# Side-chain replacements in a minibinder against an Aha1 family protein

The target is a bacterial Activator of Hsp90 ATPase 1 family protein.

Target sequence: MKVAEPSRVERSYVQKIDAGPEKVFPLLCPVREAEWVKGWDPYLVLSRSGYAEKDCVFLTGDPQEPVVWVMTELDPVNFRLEIVKVTPGETVGKITIALERTGEDATNARVTYMYTALSGAGEEFVREYTEEFYLEFMQYWEKSLNRFLKTGGT

Starting binder sequence: SIEEELDRAAETIQDEGSNRDDYERAYMKLVRLRKEVLESDEDNEEYLEEIEKLKEQLKEKLGFSIF

Here is the predicted structure of the unmutated complex.
């Protein structure tokens, strides 16, 4: 048994979304995300409801070496969710999103990604998961969602 | 080298076998490369322009999923 300090990165950002959390939260779903994220294409979603639910599993990437996503927490009352993302042999990711109402049609979304490396390739990914990248990622995500909400999903 | 990294990003964009993880990784590397170029004392305006061009092409592929 080897015990070592983790190679790990955690990035957090607060997005400003131009809708109330009751409208935003349902869109944070592996099935619904295809409506507002270009190129989001999970090839399997295992869900009793057909949408986001606690313990649902979804798969992306290479079917021979799938990226496995597990919704470990989904709380539509408090608008919180957590997902564990396993990239085999490379990283374990943990994604948390917490929504807070800031106005009639306004939400702050605190989005946190944490990655722990499982290998040298994972350590390279962790080093490259920079603040600059995360800011661009978060701002583009914010813009895409706000555009979708403004156009009524068309 | 800067040119080699730009060439790899362009290859990723053109390769029909590329997946979202490939595009994301390429984008991450271009963000780091841009920072390195800006922090150098050299006049690399042409490289900065190419980096931004490739980043825009990758954004079209990515959409920056939450998942």
């Amino acid at each position: 048994m080897k015990v070592a300090e983790p190679s790990r990165v955690e990035r957090s950002y607060v997005q400003k979304i131009d809708a109330g959390p009751e409208k935003v939260f349902p869109l944070l779903c592996p099935v619904r995300e295809a409506e507002w994220v270009k190129g989001w294409d999970p090839y399997l979603v295992l869900s009793r409801s057909g949408y986001a639910e606690k313990d649902c599993v979804f798969l992306t990437g290479d079917p021979q070496e799938p990226v496995v996503w597990v919704m470990t927490e989904l709380d539509p009352v408090n608008f919180r969710l957590e997902i564990v993302k396993v990239t085999p042999g490379e990283t374990v990711g943990k994604i948390t999103i917490a929504l807070e109402r800031t106005g009639e049609d306004a939400t702050n979304a605190r989005v946190t990604y944490m990655y722990t490396a499982l290998s040298g390739a994972g350590e390279e990914f962790v080093r490259e998961y920079t603040e600059e990248f995360y800011l661009e990622f978060m701002q583009y995500w914010e813009k895409s969602l706000n555009r979708f909400l403004k156009t009524g999903g068309t | 080298s800067i040119e080699e990294e730009l060439d790899r990003a362009a290859e990723t964009i053109q390769d029909e076998g590329s997946n979202r993880d490939d595009y994301e990784r390429a984008y991450m590397k271009l963000v780091r490369l841009r920072k390195e170029v800006l922090e150098s004392d050299e006049d690399n305006e042409e490289y900065l322009e190419e980096i931004e061009k490739l980043k825009e092409q990758l954004k079209e592929k990515l959409g920056f999923s939450i998942f």

Nothing here comes from measurement; every structure and outcome is a computed prediction.

## Step 1: D21S, E60N, L62V, F67L

The D21S/E60N/L62V/F67L variant's predicted affinity decreases. In the binder's terminal loop, F67 nestles among target C29, P30, E33, W40, F58, W69 and I83. Leucine keeps only E33 of these, adding a backbone hydrogen bond to target Y113, while binder N60 hydrogen-bonds to target K38. Leaving that largely aromatic pocket probably costs most, though no replacement is isolated.

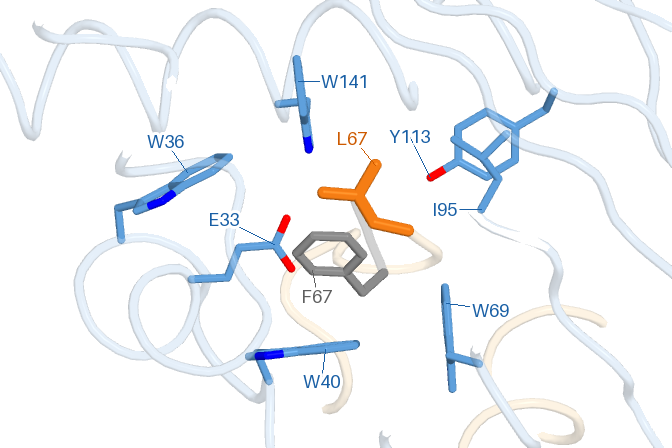
F67L near target E33, W40, W69 and Y113, with the old side chain gray, the new one orange and target residues blue. Dashes in these pictures mark polar contacts in a single prediction; the text follows the consensus of the predictions, so the two can differ.

## Step 2: K29L, K35L, K55E, I66Y

Binding-wise, the K29L/K35L/K55E/I66Y variant is severely impaired in the model. The binder's loop residue I66 lies against target L28, E33, W36, I97 and W141; tyrosine retains only a backbone hydrogen bond to E33. Binder L35 loses the salt bridge to target E132, and K55E turns attraction to target E136 into like-charge proximity. Shape and charge may both contribute.

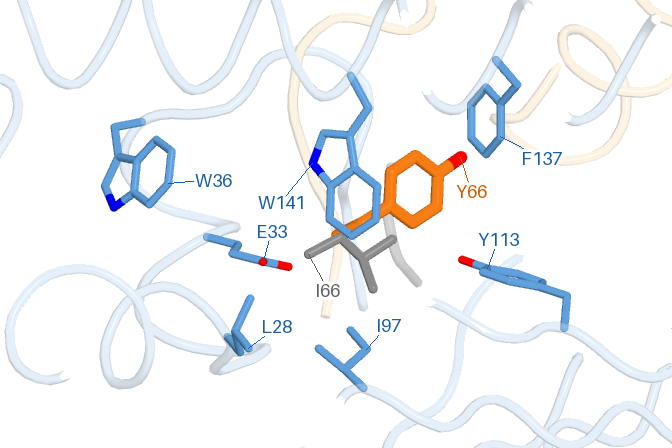
I66Y with target L28, E33, W36, I97 and W141.

## Step 3: S65M

Applied to the parent, S65M is predicted to strongly disfavor binding. The loop serine fits against target E33, V37 and W40, whereas methionine merely grazes target R147. The binder shifts, and its I66 loses target L28 and E33, suggesting too little room for a long side chain.

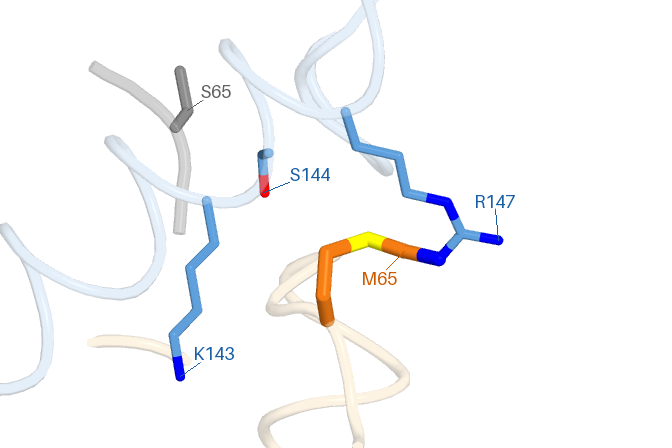
S65M near target K143, S144 and R147, with the old binder laid onto the new pose.

## Step 4: E60D

If E60D is applied, binding is expected to stay flat. Binder E60, on helix 3, has no lasting target contact, and aspartate only brushes target K38. Shortening this peripheral acid seems unimportant, and the parent stays.

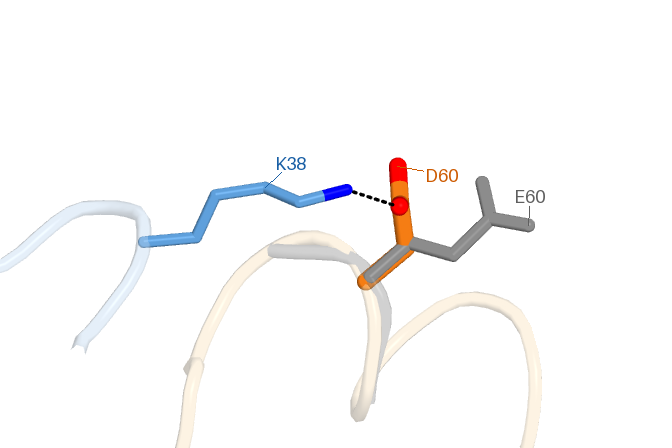
E60D beside target K38.

## Step 5: I66R

Carrying I66R, the design is predicted to be a much weaker binder than the parent. Arginine gives up isoleucine's hydrophobic contacts and its backbone hydrogen bonds to target E33 and Y113. Binder E24 and F64 also lose target F133. A long, charged side chain apparently suits this largely nonpolar site poorly.

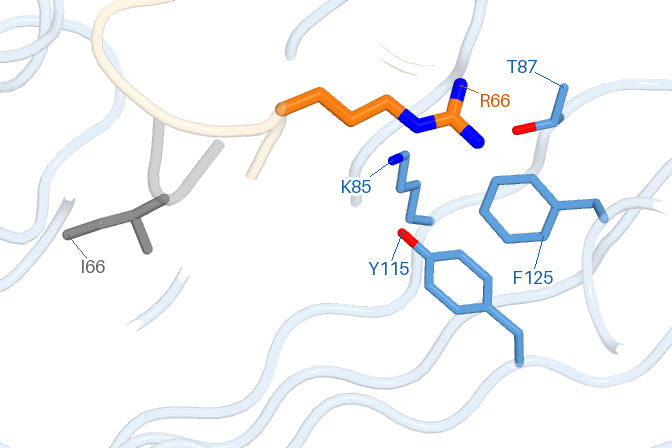
I66R near target K85, T87, Y115 and F125, with the old binder laid onto the new pose.

## Step 6: K35A

The binder is changed by K35A, with no net effect on computed binding. On helix 2, lysine's salt bridge to target E132 gives way to a faint contact. Binder K29 meanwhile gains a bridge to target E128, so the lost pair may be dispensable or compensated. The parent is kept.

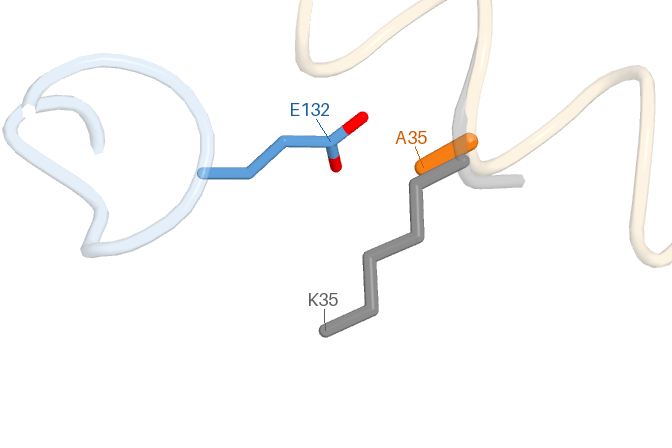
K35A beside target E132.

## Step 7: V31F, F64I, S65W, I66V

The V31F/F64I/S65W/I66V variant's modelled affinity falls sharply. Binder F31 adds contact with target E136, but the loop's contacts are rearranged: I64 leaves target F133, F137 and Y140, W65 meets target F137, and V66 rests only against target E33 and V37. Bulk at binder position 65 is a plausible cause, inseparable here from the other replacements.

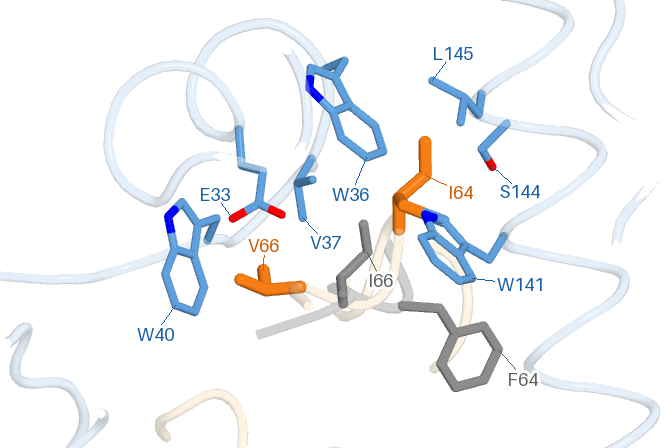
I66V and F64I with target E33, V37, W141 and S144.

## Step 8: S65V

In predicted binding, the S65V variant is impaired. Valine loses serine's contacts and only skims target Y140 and R147. The pose moves, and binder F64 parts from target F133 and F137. Even a modest branched side chain appears too large here.

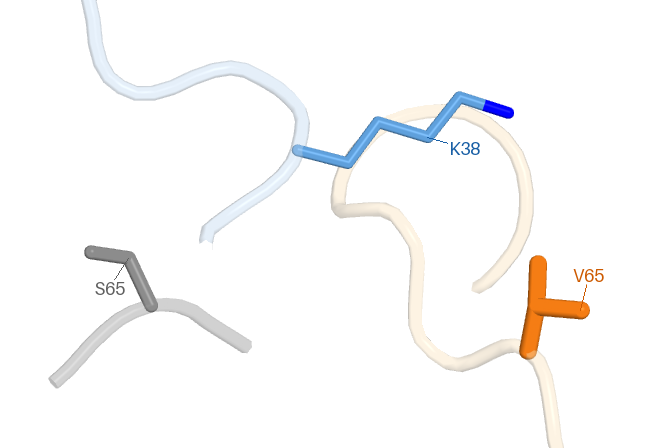
S65V near target K38, with the old binder laid onto the new pose.

## Step 9: S65G

Applied to the parent, S65G favors binding in the model. Glycine makes only light contacts, but binder G63 gains a backbone-to-backbone hydrogen bond with target K38, and binder F64 reaches target W141. Some packing by binder F64 and I66 is lost. Lacking a side chain, glycine may let the loop settle more comfortably. This variant becomes the parent.

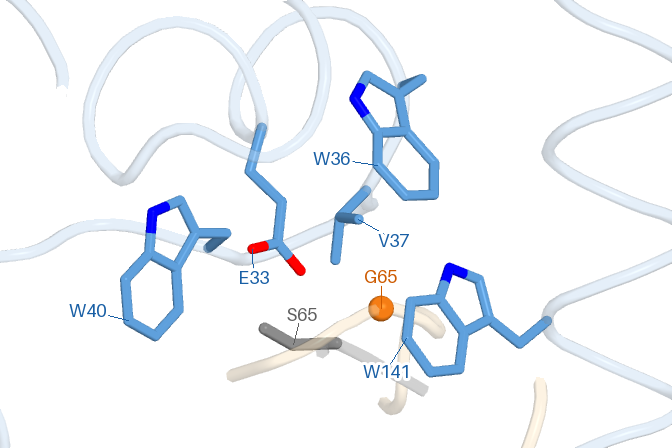
S65G with target E33, W36, V37, W40 and W141.

## Step 10: D21A, R25Y, L62Q, F67M

If D21A, R25Y, L62Q and F67M are applied, predicted binding holds level. Salt bridges to target K85 and E90 disappear, while binder Y25 lies along target E124, F125 and E128. Binder M67 keeps phenylalanine's pocket contacts except target I83, perhaps because it is longer and more flexible than leucine. Gains and losses may cancel; nothing is carried forward.

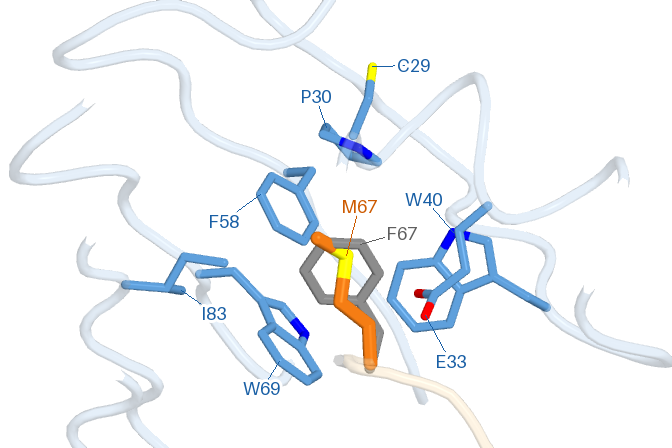
F67M among target C29, P30, W40, F58, W69 and I83.

## Step 11: K35R

Carrying K35R, the binder is expected to bind much like the parent. Lysine's salt bridge to target E132 is replaced by glancing contacts with target T130 and E132. As with alanine, losing the bridge seems to cost little. The parent stands.

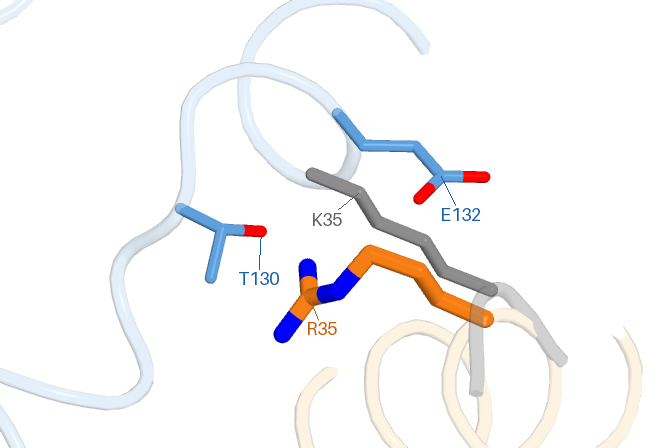
K35R beside target T130 and E132.

## Step 12: I66P

The binder is changed by I66P, and predicted binding is enhanced. Proline keeps target L28, W141 and the backbone hydrogen bond to Y113, and adds close contact with E33 and W36. It gives up target I97 and, having no amide hydrogen, the hydrogen bond to E33. Binder F67 gains target L28. The compact, nonpolar ring may hold the loop in its bound shape. I66P joins S65G in the parent.

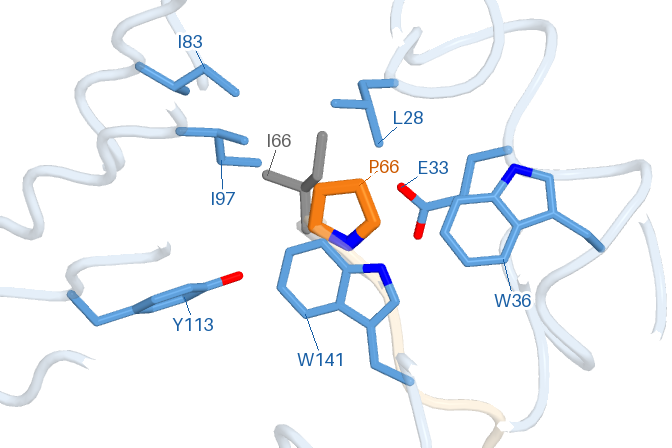
I66P with target L28, E33, W36, Y113 and W141.

## Step 13: K59A

The K59A variant's computed affinity is maintained. On helix 3, alanine still leans on target Y140, although the backbone hydrogen bond to it goes. Binder F64 regains target F133, while binder G63 loses its bond to target K38. The long lysine appears unnecessary, but the parent is unchanged.

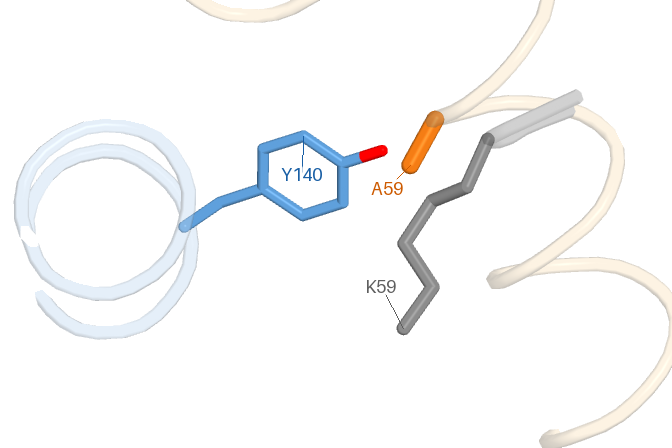
K59A beside target Y140.

## Step 14: E24Q, R32V, K35R, K59A

Binding-wise, the E24Q/R32V/K35R/K59A variant is predicted to be improved. Binder Q24 keeps target F133 while removing a negative charge from the helix facing an acidic surface. Binder V32 trades a salt bridge with target E128 for packing, R35 pairs with target E132, and A59 retains target Y140.

K35R and K59A are each neutral alone, which hints at E24Q, R32V or a combined effect; the contacts do not settle it. All four enter the parent.

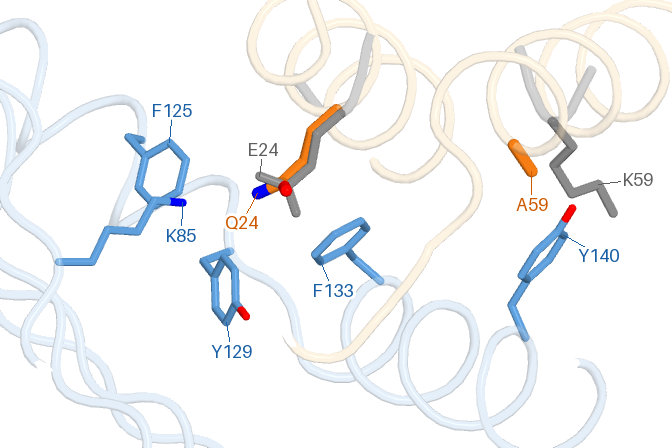
E24Q and K59A with target F125, Y129, F133 and Y140.

## Step 15: R8A, N19T, E49A, L62I

Applied to the parent, R8A, N19T, E49A and L62I are together binding-neutral in the model. Binder positions 8 and 49 have no steady partner before or after, T19 drops faint contacts with target G61 and D62, and I62 remains marginal. These sites seem to contribute little, and the parent stays.

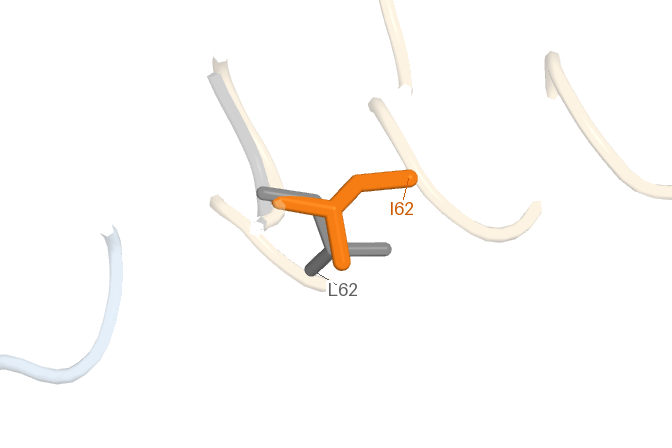
L62I, with no target residue close enough to be drawn.

## Step 16: G65M

If G65M is applied, binding is predicted to go down. Methionine only brushes target Y113, F137 and W141, while binder F67 loses its backbone hydrogen bond to target E33. Added bulk again seems to disturb the loop without earning firm contacts.

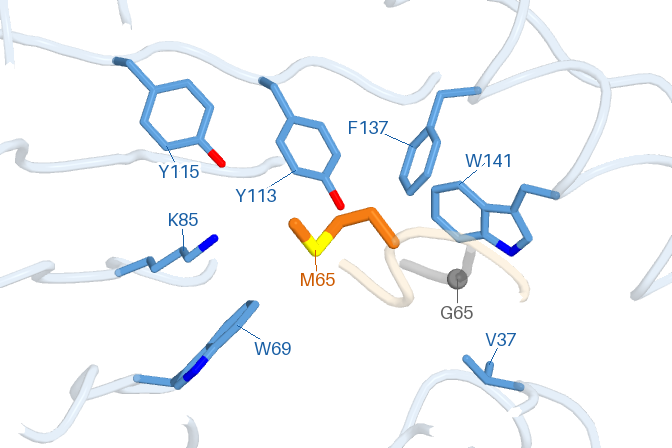
G65M with target V37, Y113, F137 and W141.

## Step 17: D21L, R25K, Y27W, F64M

Carrying D21L, R25K, Y27W and F64M, the design is expected to be a weaker binder than the parent. Binder W27 and M64 both lose target F133, and M64 also loses target W141. Binder L21 and K25 engage target E124 and E128, but binder M28 leaves target F125, and binder R20 nears the like-charged target K85. Poorer aromatic packing may be responsible, though no single replacement can be blamed.

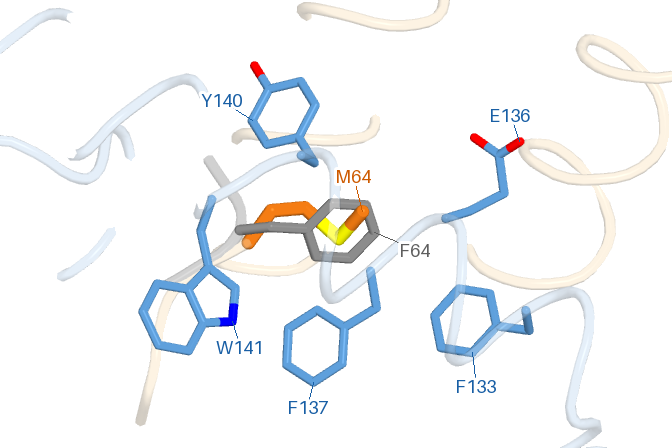
F64M with target F133, F137, Y140 and W141.

## Step 18: N19V

The binder is changed by N19V; no net effect on modelled binding follows. In the loop before helix 2, valine turns a light touch on target G61 into firmer contact. Binder R20 and D21 gain salt bridges to target E33 and K85, respectively. The contacts do not explain why these gains bring no benefit. The parent is kept.

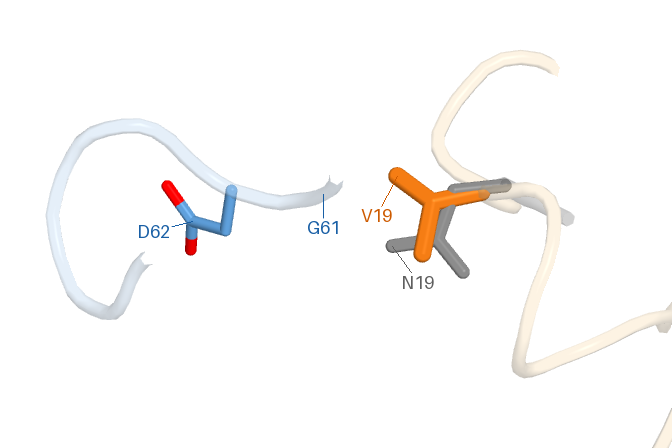
N19V beside target G61 and D62.

## Step 19: V32I

The V32I variant's predicted affinity is maintained. Isoleucine keeps target E128 and extends to T130, while binder R35 loses its salt bridge to target E132. This helix 2 site appears to tolerate the extra carbon without rewarding it, and V32 stays.

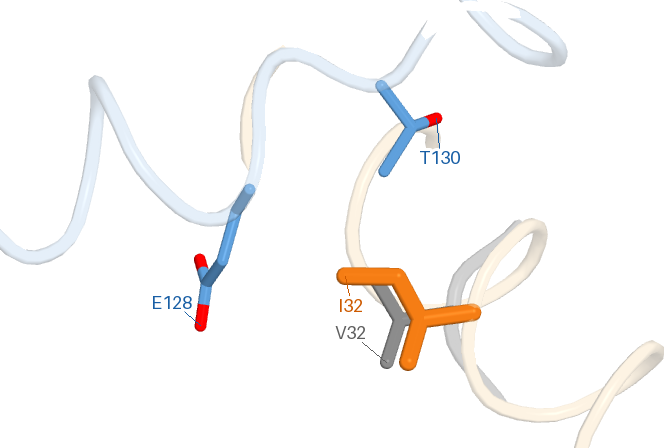
V32I beside target E128 and T130.

## The final design and what the target wants

The best design comes from step 14 and carries E24Q, R32V, K35R, K59A, S65G and I66P. It is predicted to bind far better than the start, with a confidently modelled interface.

Final binder sequence: SIEEELDRAAETIQDEGSNRDDYQRAYMKLVVLRREVLESDEDNEEYLEEIEKLKEQLAEKLGFGPF

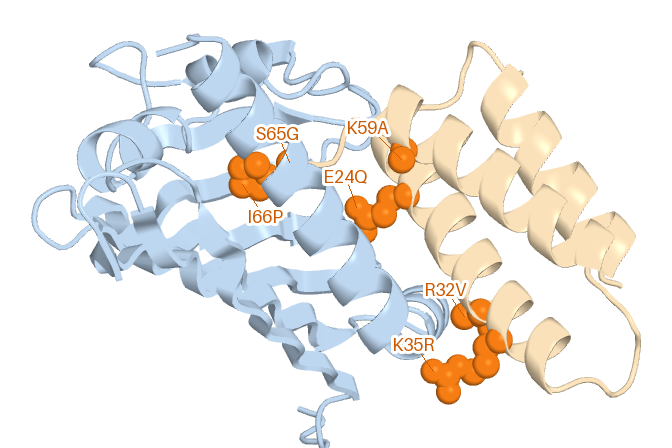
The whole final complex, with the target pale blue, the binder pale orange and side chains that differ from the start as orange spheres.

The predictions favor a terminal loop closely fitted to the target's aromatic surface. Binder F64 lies against target F133, F137, Y140 and W141. Glycine does best among the residues tried at binder position 65, and proline at 66, each supported by a single replacement. Binder F67 fills the pocket around target W40, F58 and W69; in combined variants, methionine preserves most of that fit and leucine little.

On the helices, the favored design sets binder Q24, Y27, M28 and V31, all uncharged, around target F133, and a small A59 against target Y140. Binder K29, R35 and K55 offer positive charge to target E124, E128, E132 and E136, though the bridge from position 35 appears optional.

The predictions argue against larger side chains at binder position 65 and arginine at 66. Less directly, from combined replacements, they also discourage tyrosine at 66, giving up the aromatic ring at 64, and an acid at 55 facing target E136.